# Tuning a minibinder against phosphoribosyl-AMP cyclohydrolase

The target was phosphoribosyl-AMP cyclohydrolase from Actinomycetes, an enzyme of histidine biosynthesis. The site spanned the end of a helix and the neighboring strands and loops, where a tryptophan sat among charged side chains.

Target sequence: MTIRPSALDPAIARRLRRNDAGLFPAVAQQYDTGEVLMLGWMDDEALHRTLTTGRATYWSRSRAEYWVKGETSGHRQWVRSVALDCDGDTVLVRVDQVGPACHTGTRTCFDGNLLPTVTVEAADTARPRDLSGAASVSGAASVSGAAGDPAGVDRAGVSKAGADR

Starting minibinder, 63 residues: QPPNSAEYALYYAMVQKLNEEFAAKDRANPGNPGFDKDYERALKQLYKEWEAEVKRRRKALGQ

Folding the sequences together gives this model.
């Protein structure tokens, strides 16, 4: 496992589970609507910078460097909360983001990329959630679970780290 | 001398306030030219103010 230097609080660091590159996924969610904006990658130092600056900071796999969301594009992610999942292998960053999160110009990186799937409810009859927009797609199948990997999302999100651009 | 926990907490509270102000400016005028320059300048000034306050607190405590 690759480990880069970091100032991350050791109490937090020992809760993390990292891949062979020393990375873990970070899901960015709009704090008020609940919409999932994008997925990025972090190492310990990216998480440390996110926690201490209040600006969502990621590791670019293609450029091998840290990047602060919105520094180039102007579509900034202002941190509202950060949580680990139950296994410590994924981070949820709830953010206040102005503007589109995706380099394609869409609000989220998932907009316009809906896969057909069997569902248990029609979208017309779905009741709105209190966190409006969180269930804007049908709430049925997990696309990543059904496909067995999120590779398509990773390629789009990471290789186009210019989601800020 | 590295900051203690209270001095770090002060810094984070000051940054939170700055970020609340700049997030509001961001929403009010998306794509404002010079926004990042203004933020960097404000952050540098914040750091100076924090250092001065830490110095004052340490002097008051005889440290």
């Amino acid at each position: 496992m690759t480990i880069r230097p970091s100032a991350l609080d050791p109490a937090i660091a020992r809760r993390l589970r990292r891949n062979d590159a020393g990375l873990f996924p970070a899901v960015a969610q709009q704090y008020d609507t609940g919409e999932v904006l994008m997925l990025g990658w972090m190492d310990d130092e990216a998480l440390h910078r996110t926690l201490t600056t209040g600006r969502a900071t990621y590791w670019s796999r293609s450029r091998a460097e840290y990047w602060v969301k919105g520094e180039t594009s102007g579509h900034r992610q202002w941190v509202r909360s950060v949580a680990l999942d139950c296994d410590g292998d994924t981070v949820l960053v709830r953010v206040d983001q102005v503007g589109p999160a995706c380099h394609t110009g869409t609000r989220t990186c998932f907009d316009g990329n809906l896969l057909p799937t069997v569902t248990v409810e029609a979208a017309d009859t779905a009741r709105p959630r209190d966190l409006s927009g969180a269930a804007s797609v049908s709430g049925a199948a997990s696309v990543s679970g059904a496909a067995g990997d999120p590779a398509g999302v990773d390629r789009a999100g990471v290789s186009k780290a210019g989601a800020d651009r | 001398q590295p900051p203690n926990s209270a001095e770090y907490a002060l810094y984070y509270a000051m940054v939170q306030k700055l970020n609340e102000e700049f997030a509001a400016k961001d929403r009010a005028n998306p794509g404002n030219p010079g926004f990042d320059k203004d933020y960097e300048r404000a952050l540098k000034q914040l750091y100076k103010e924090w250092e001065a306050e830490v110095k004052r607190r340490r002097k008051a405590l005889g440290q």

The binder initially gathered N19, F22, A23 and D26 from helix 1, and F35 and Y39 from helix 2, around target W78. Salt bridges reached target R76 and D96. Each mutant made one change to the current lead, the best design up to that point.

Every structure and binding verdict here came from computation rather than experiment.

## D26→Y

Binder D26, in helix 1, formed a salt bridge with target R76 and a hydrogen bond with target W78. When D26→Y was compared with the starting design, its predicted binding was far worse.

No reliable bound structure emerged. Tyrosine removed the negative charge and added a bulky ring, which probably disrupted both interactions. D26 stayed.

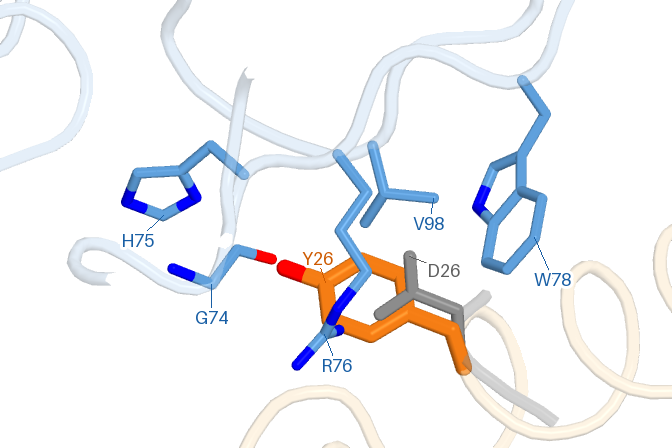
D26→Y laid onto the earlier pose, with the old side chain gray, the new one orange, and target G74, H75, R76, W78 and V98 blue. Throughout, dashed lines are the polar contacts of just the one model drawn; the description keeps to bonds found in a majority of the models.

## N19→A

Binder N19, in helix 1, hydrogen-bonded to the backbone of target T53 and rested against target W78. With N19→A, the binder's modelled hold tightened.

A19 still touched W78, but the binder shifted. Its Y11 and Y39 gained hydrogen bonds to the backbones of target T52 and T53, respectively. Y39 also met target R55, while binder Y12 left T52. The smaller side chain may have let the helices settle more favorably. This mutant became the current lead.

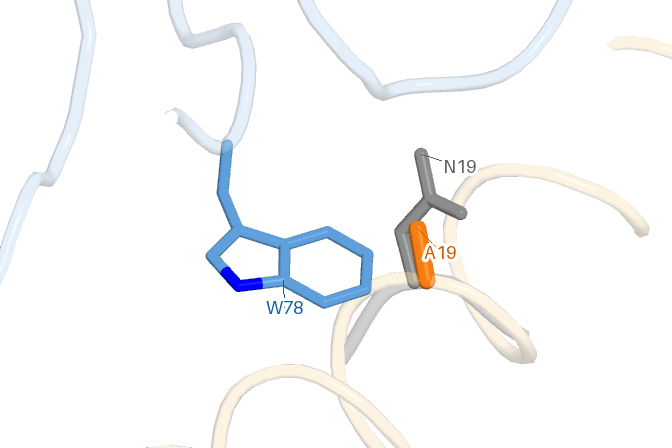
N19→A beside target W78, with the old binder laid onto the new pose.

## K37→Q

Binder K37, in helix 2, had no consistent contact with the target. The K37→Q mutant's predicted grip was about as tight as before.

The pose moved, but glutamine found no partner either, suggesting that charge mattered little here. The change was not kept.

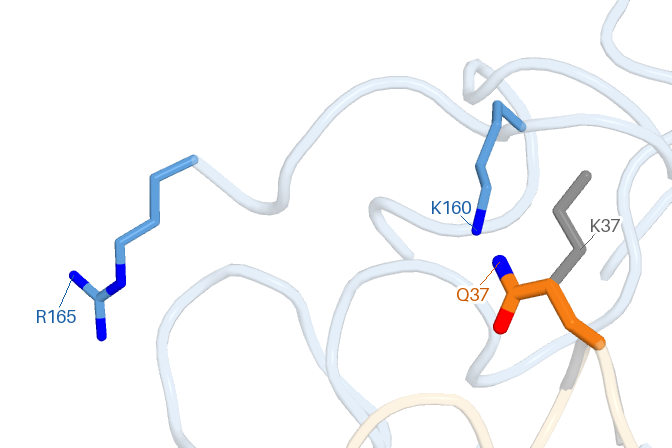
K37→Q with target K160 and R165.

## V15→R

Binder V15, in helix 1, lay against target T53. The binder was altered by V15→R, and its computed grip loosened sharply.

The mutant could not be placed on the target with confidence. A long, charged arginine probably did not fit where the compact valine had sat, and V15 stayed.

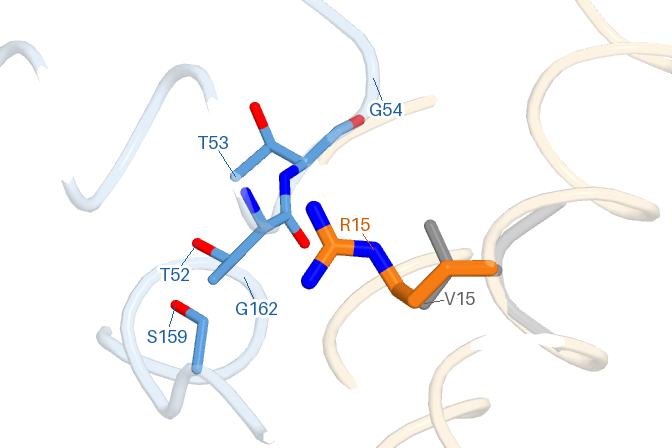
V15→R laid onto the earlier pose, with target T52, T53, G54, S159 and G162.

## K44→I

Binder K44, in helix 2, made no lasting target contact. Set against the current lead, K44→I was judged roughly equivalent in predicted binding.

Isoleucine did not engage the target either. A shift returned binder Y12 to target T52 and separated binder E40 from the similarly charged target E71, without a net benefit. The change was set aside.

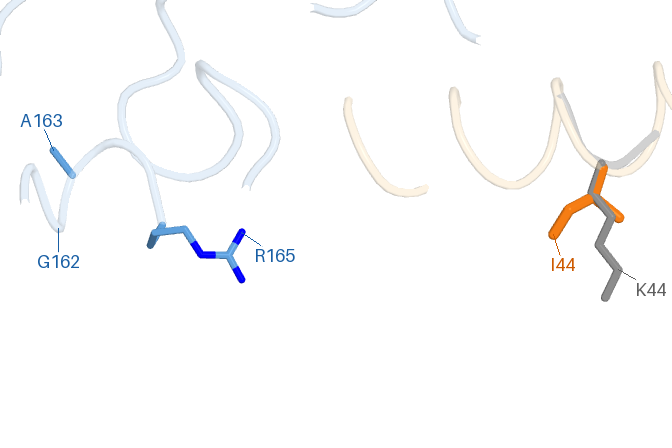
K44→I with target G162, A163 and R165.

## K44→R

The same unengaged binder lysine was next replaced by arginine. With K44→R, the modelled hold was essentially unchanged.

The pose shifted again, and arginine had no regular partner. Charged and hydrophobic residues fared alike here, probably because the position contributed little to the interface. K44 remained.

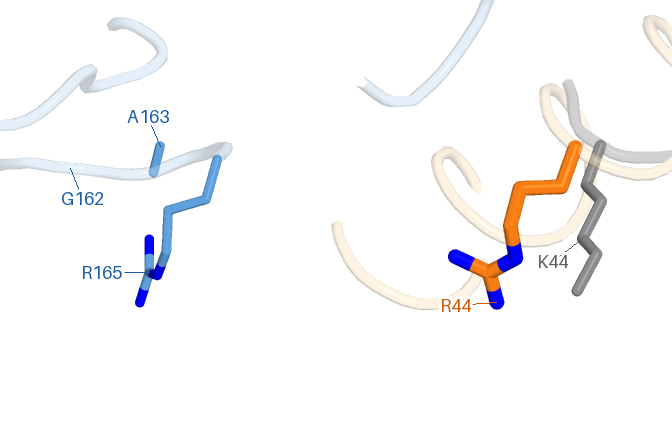
K44→R with target G162, A163 and R165.

## E40→N

Binder E40, in helix 2, sat near another negative charge, target E71. The E40→N mutant's expected grip was neither clearly tighter nor looser.

The neutral asparagine only grazed E71, and binder R27 lost contact with target V98. Any repulsion may have been weak, or its relief offset by that loss. The current lead stood.

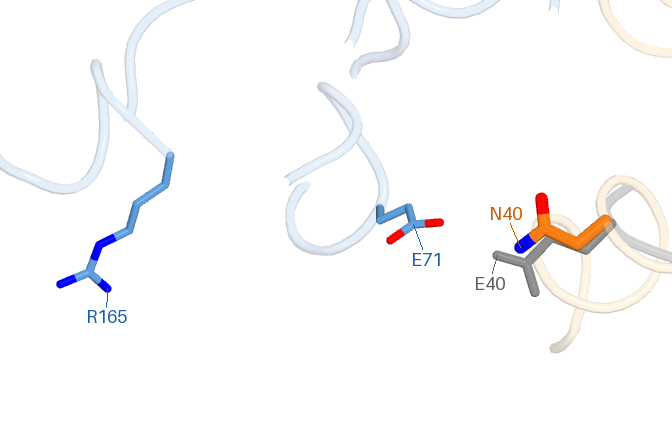
E40→N with target E71 and R165.

## Y47→T

Binder Y47, in helix 2, had no stable target contact at this stage. Altering it by Y47→T left the predicted grip much as it was.

Threonine made no steady contact either. Binder Y11 lost its hydrogen bond to target T52, and binder R27 came away from target V98, suggesting that neither interaction was essential. Y47 was retained.

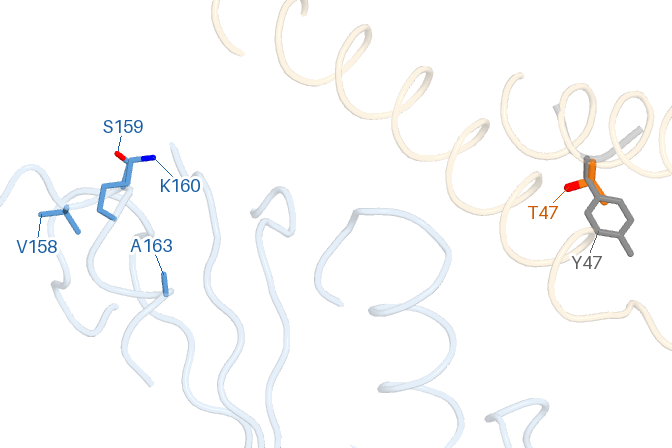
Y47→T with target V158, S159, K160 and A163.

## F35→M

Binder F35, in helix 2, pressed against target R76 and W78. F35→M was weighed against the current lead, and its computed binding was better.

Methionine kept both contacts as the binder shifted. Binder Y12 reached target L51, binder V15 met target T52, and binder Q16 hydrogen-bonded to the backbone of target R80. Binder A19 left W78, and binder D36 and E40 moved away from target E71. A flexible chain may have allowed a fit that the rigid ring hindered. The current lead now carried N19→A/F35→M.

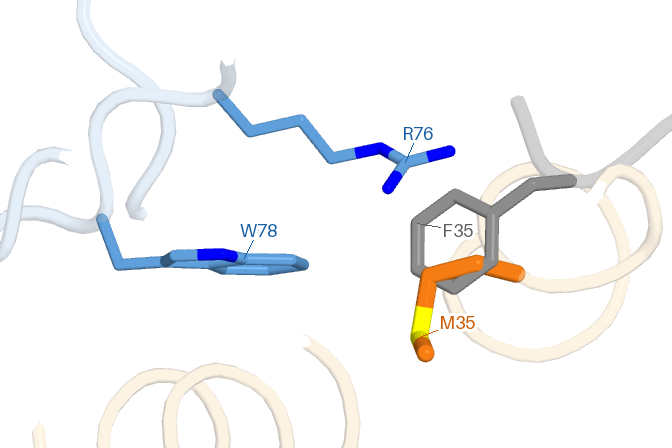
F35→M with target R76 and W78.

## R27→K

Binder R27, in helix 1, formed a salt bridge with target D96. With R27→K, the predicted hold stayed about the same.

Lysine preserved the bridge, although the backbone of binder N32 lost a hydrogen bond to target R76. Either positive side chain appeared adequate, and the current lead kept arginine.

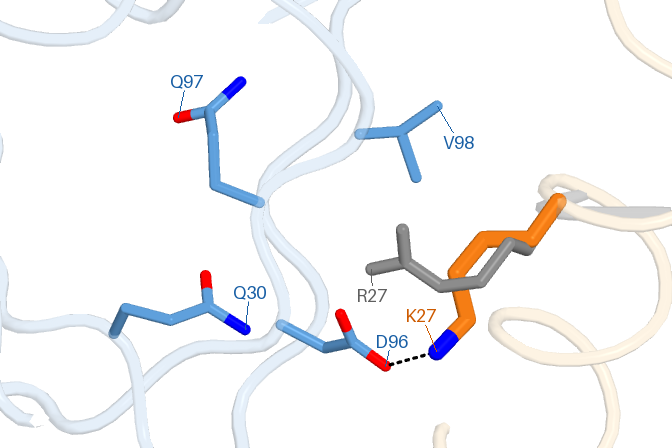
R27→K with target Q30, D96, Q97 and V98.

## R27→F

Binder R27, the partner of target D96, was then swapped for an uncharged ring. The R27→F mutant's modelled grip was looser than before.

The salt bridge disappeared, and binder F27 and P30 leaned on target V98. Binder D36 met target E71, but binder Y8, Y12 and V15 lost their contacts with target D9, L51 and T52, respectively. Given that lysine was tolerated, the missing charge was a likely cause. The change was dropped.

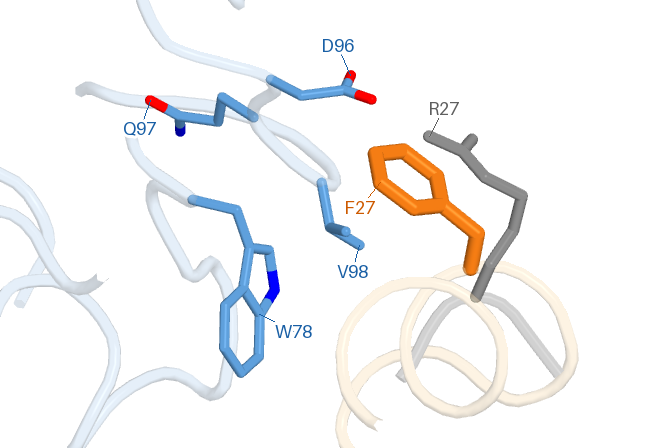
R27→F with target W78, D96, Q97 and V98, the old binder laid onto the new pose.

## F22→M

Binder F22, in helix 1, lay against target W78. The binder was altered by F22→M, which loosened its predicted grip.

Methionine still touched W78, so the contacts alone did not explain the result. A flat aromatic ring may have matched the tryptophan better at this spot. F22 stayed.

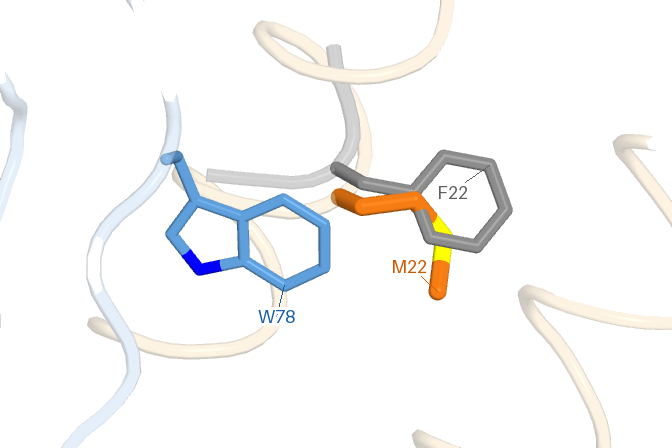
F22→M with target W78.

## Y39→K

Binder Y39, in helix 2, touched target T53, R55 and W78 and hydrogen-bonded to the T53 backbone. Compared with the current lead, Y39→K was predicted to bind far worse.

The mutant had no dependable pose. Lysine lacked the ring's broad surface and would have brought a positive charge near target R55, either of which could have hurt. Y39 was kept.

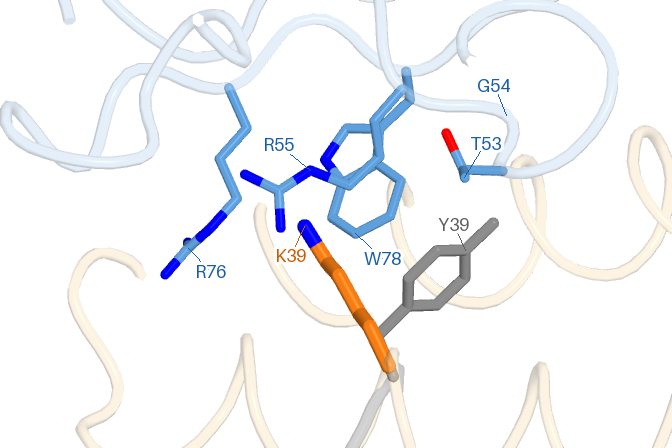
Y39→K laid onto the earlier pose, with target T53, G54, R55, R76 and W78.

## V15→S

Binder V15 by now contacted both T52 and T53 on the target. With V15→S, the computed hold loosened.

Serine only brushed T52. Binder Y8, Y12 and Q16 lost their links to target D9, L51 and R80, respectively, though binder D36 gained contact with target E71. Together with the arginine result, this suggested a need for moderate, nonpolar bulk. Valine stayed.

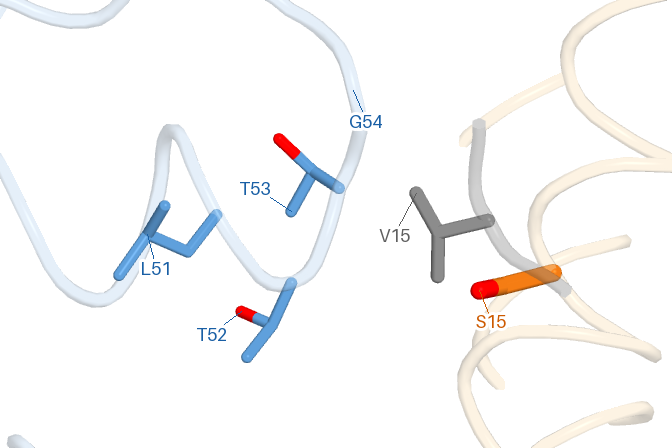
V15→S with target L51, T52, T53 and G54.

## D36→P

Binder D36, in helix 2, formed salt bridges with target R55 and R76. The D36→P mutant's predicted grip was far looser than before.

Its placement on the target was uncertain. Proline both removed the charge and risked distorting the helix, and this mutant could not separate those effects. D36 remained.

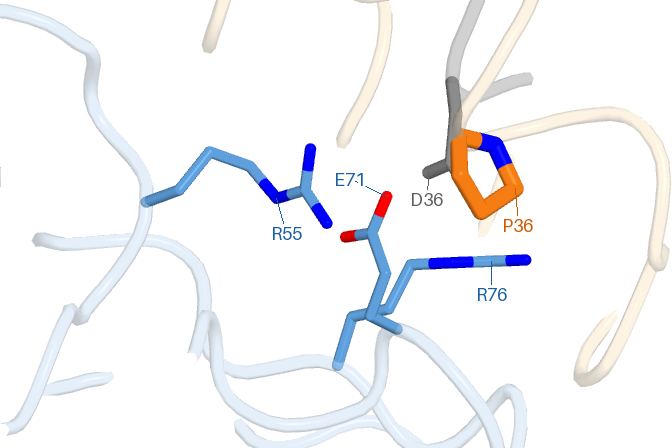
D36→P with target R55, E71 and R76.

## Y11→L

Binder Y11, in helix 1, rested on target T52. The binder was altered by Y11→L, and its modelled grip tightened greatly.

Leucine kept that contact while its neighbors gained others. Binder S5 hydrogen-bonded to target D9, binder Y8 bonded to the backbone of target A7, and binder Y12 met target I12. Binder Q16 and N32 lost their hydrogen bonds to target R80 and R76, and binder Y39 stopped packing against target T53. The smaller, helix-friendly leucine probably let the start of helix 1 sit closer to the target. The change joined the current lead.

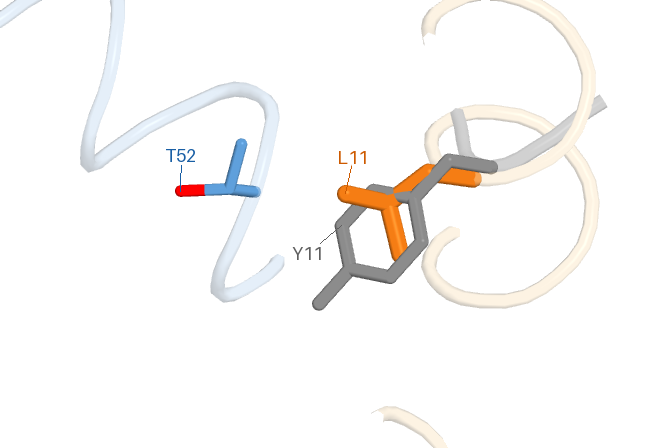
Y11→L with target T52.

## A19→E

Binder A19 now sat against target G54. A19→E was assessed against the current lead, and its predicted binding was far worse.

Glutamate touched target G54 and W78, and binder P30 and N32 gained contacts with target V98 and R76. However, binder Y12 left target I12, and binder Q16 and E20 no longer packed against target R80. Since alanine also outranked asparagine, this spot probably had little room for a larger, polar side chain. A19 stayed.

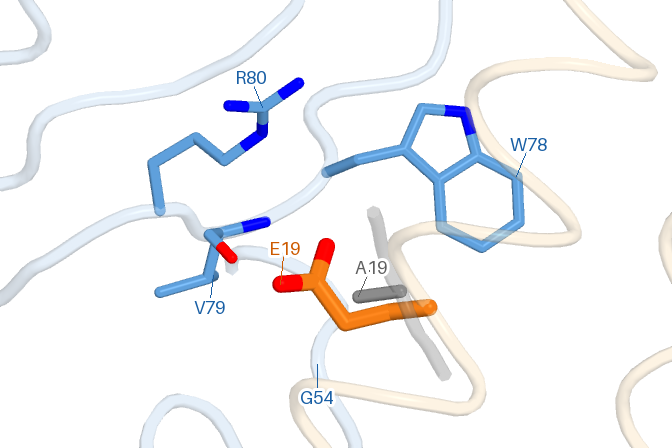
A19→E with target G54, W78, V79 and R80.

## The design carried forward

The best design overall carried Y11→L/N19→A/F35→M and was predicted to bind far better than the start, with a confidently modelled interface.

Final sequence: QPPNSAEYALLYAMVQKLAEEFAAKDRANPGNPGMDKDYERALKQLYKEWEAEVKRRRKALGQ

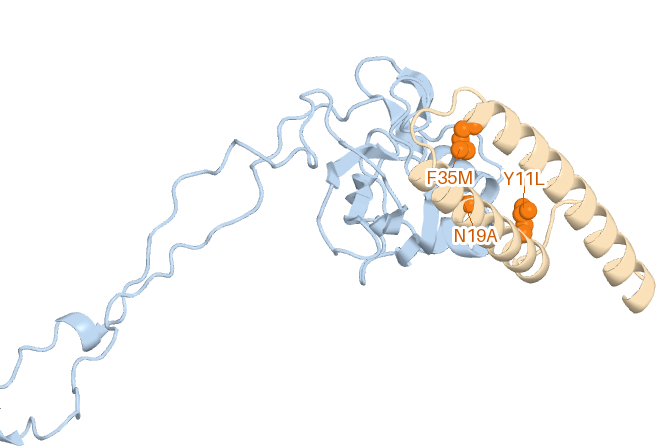
The whole final complex, with the target pale blue, the binder pale orange and the side chains changed by Y11→L/N19→A/F35→M as orange spheres.

## What this target wants from a binder

The predictions favored a largely nonpolar cluster around target W78: an aromatic ring at binder position 22, a flexible methionine at 35, and a tyrosine at 39 that also hydrogen-bonded to the target backbone. Replacing phenylalanine with methionine helped at 35 and hurt at 22, even though both touched the same tryptophan.

Around that cluster, they favored complementary charges. Binder aspartates at 26 and 36 paired with target R76, the latter also with target R55, while either arginine or lysine at binder position 27 suited target D96.

Along target T52 to G54, size appeared decisive, with the binder faring best with leucine at 11, valine at 15 and alanine at 19. The changes tried at binder positions 37, 40, 44 and 47 made little difference.

For the binder, the predictions argued against polar or long charged residues at 15 and 19, aromatic rings in place of the charges at 26 and 27, proline at 36 and lysine at 39.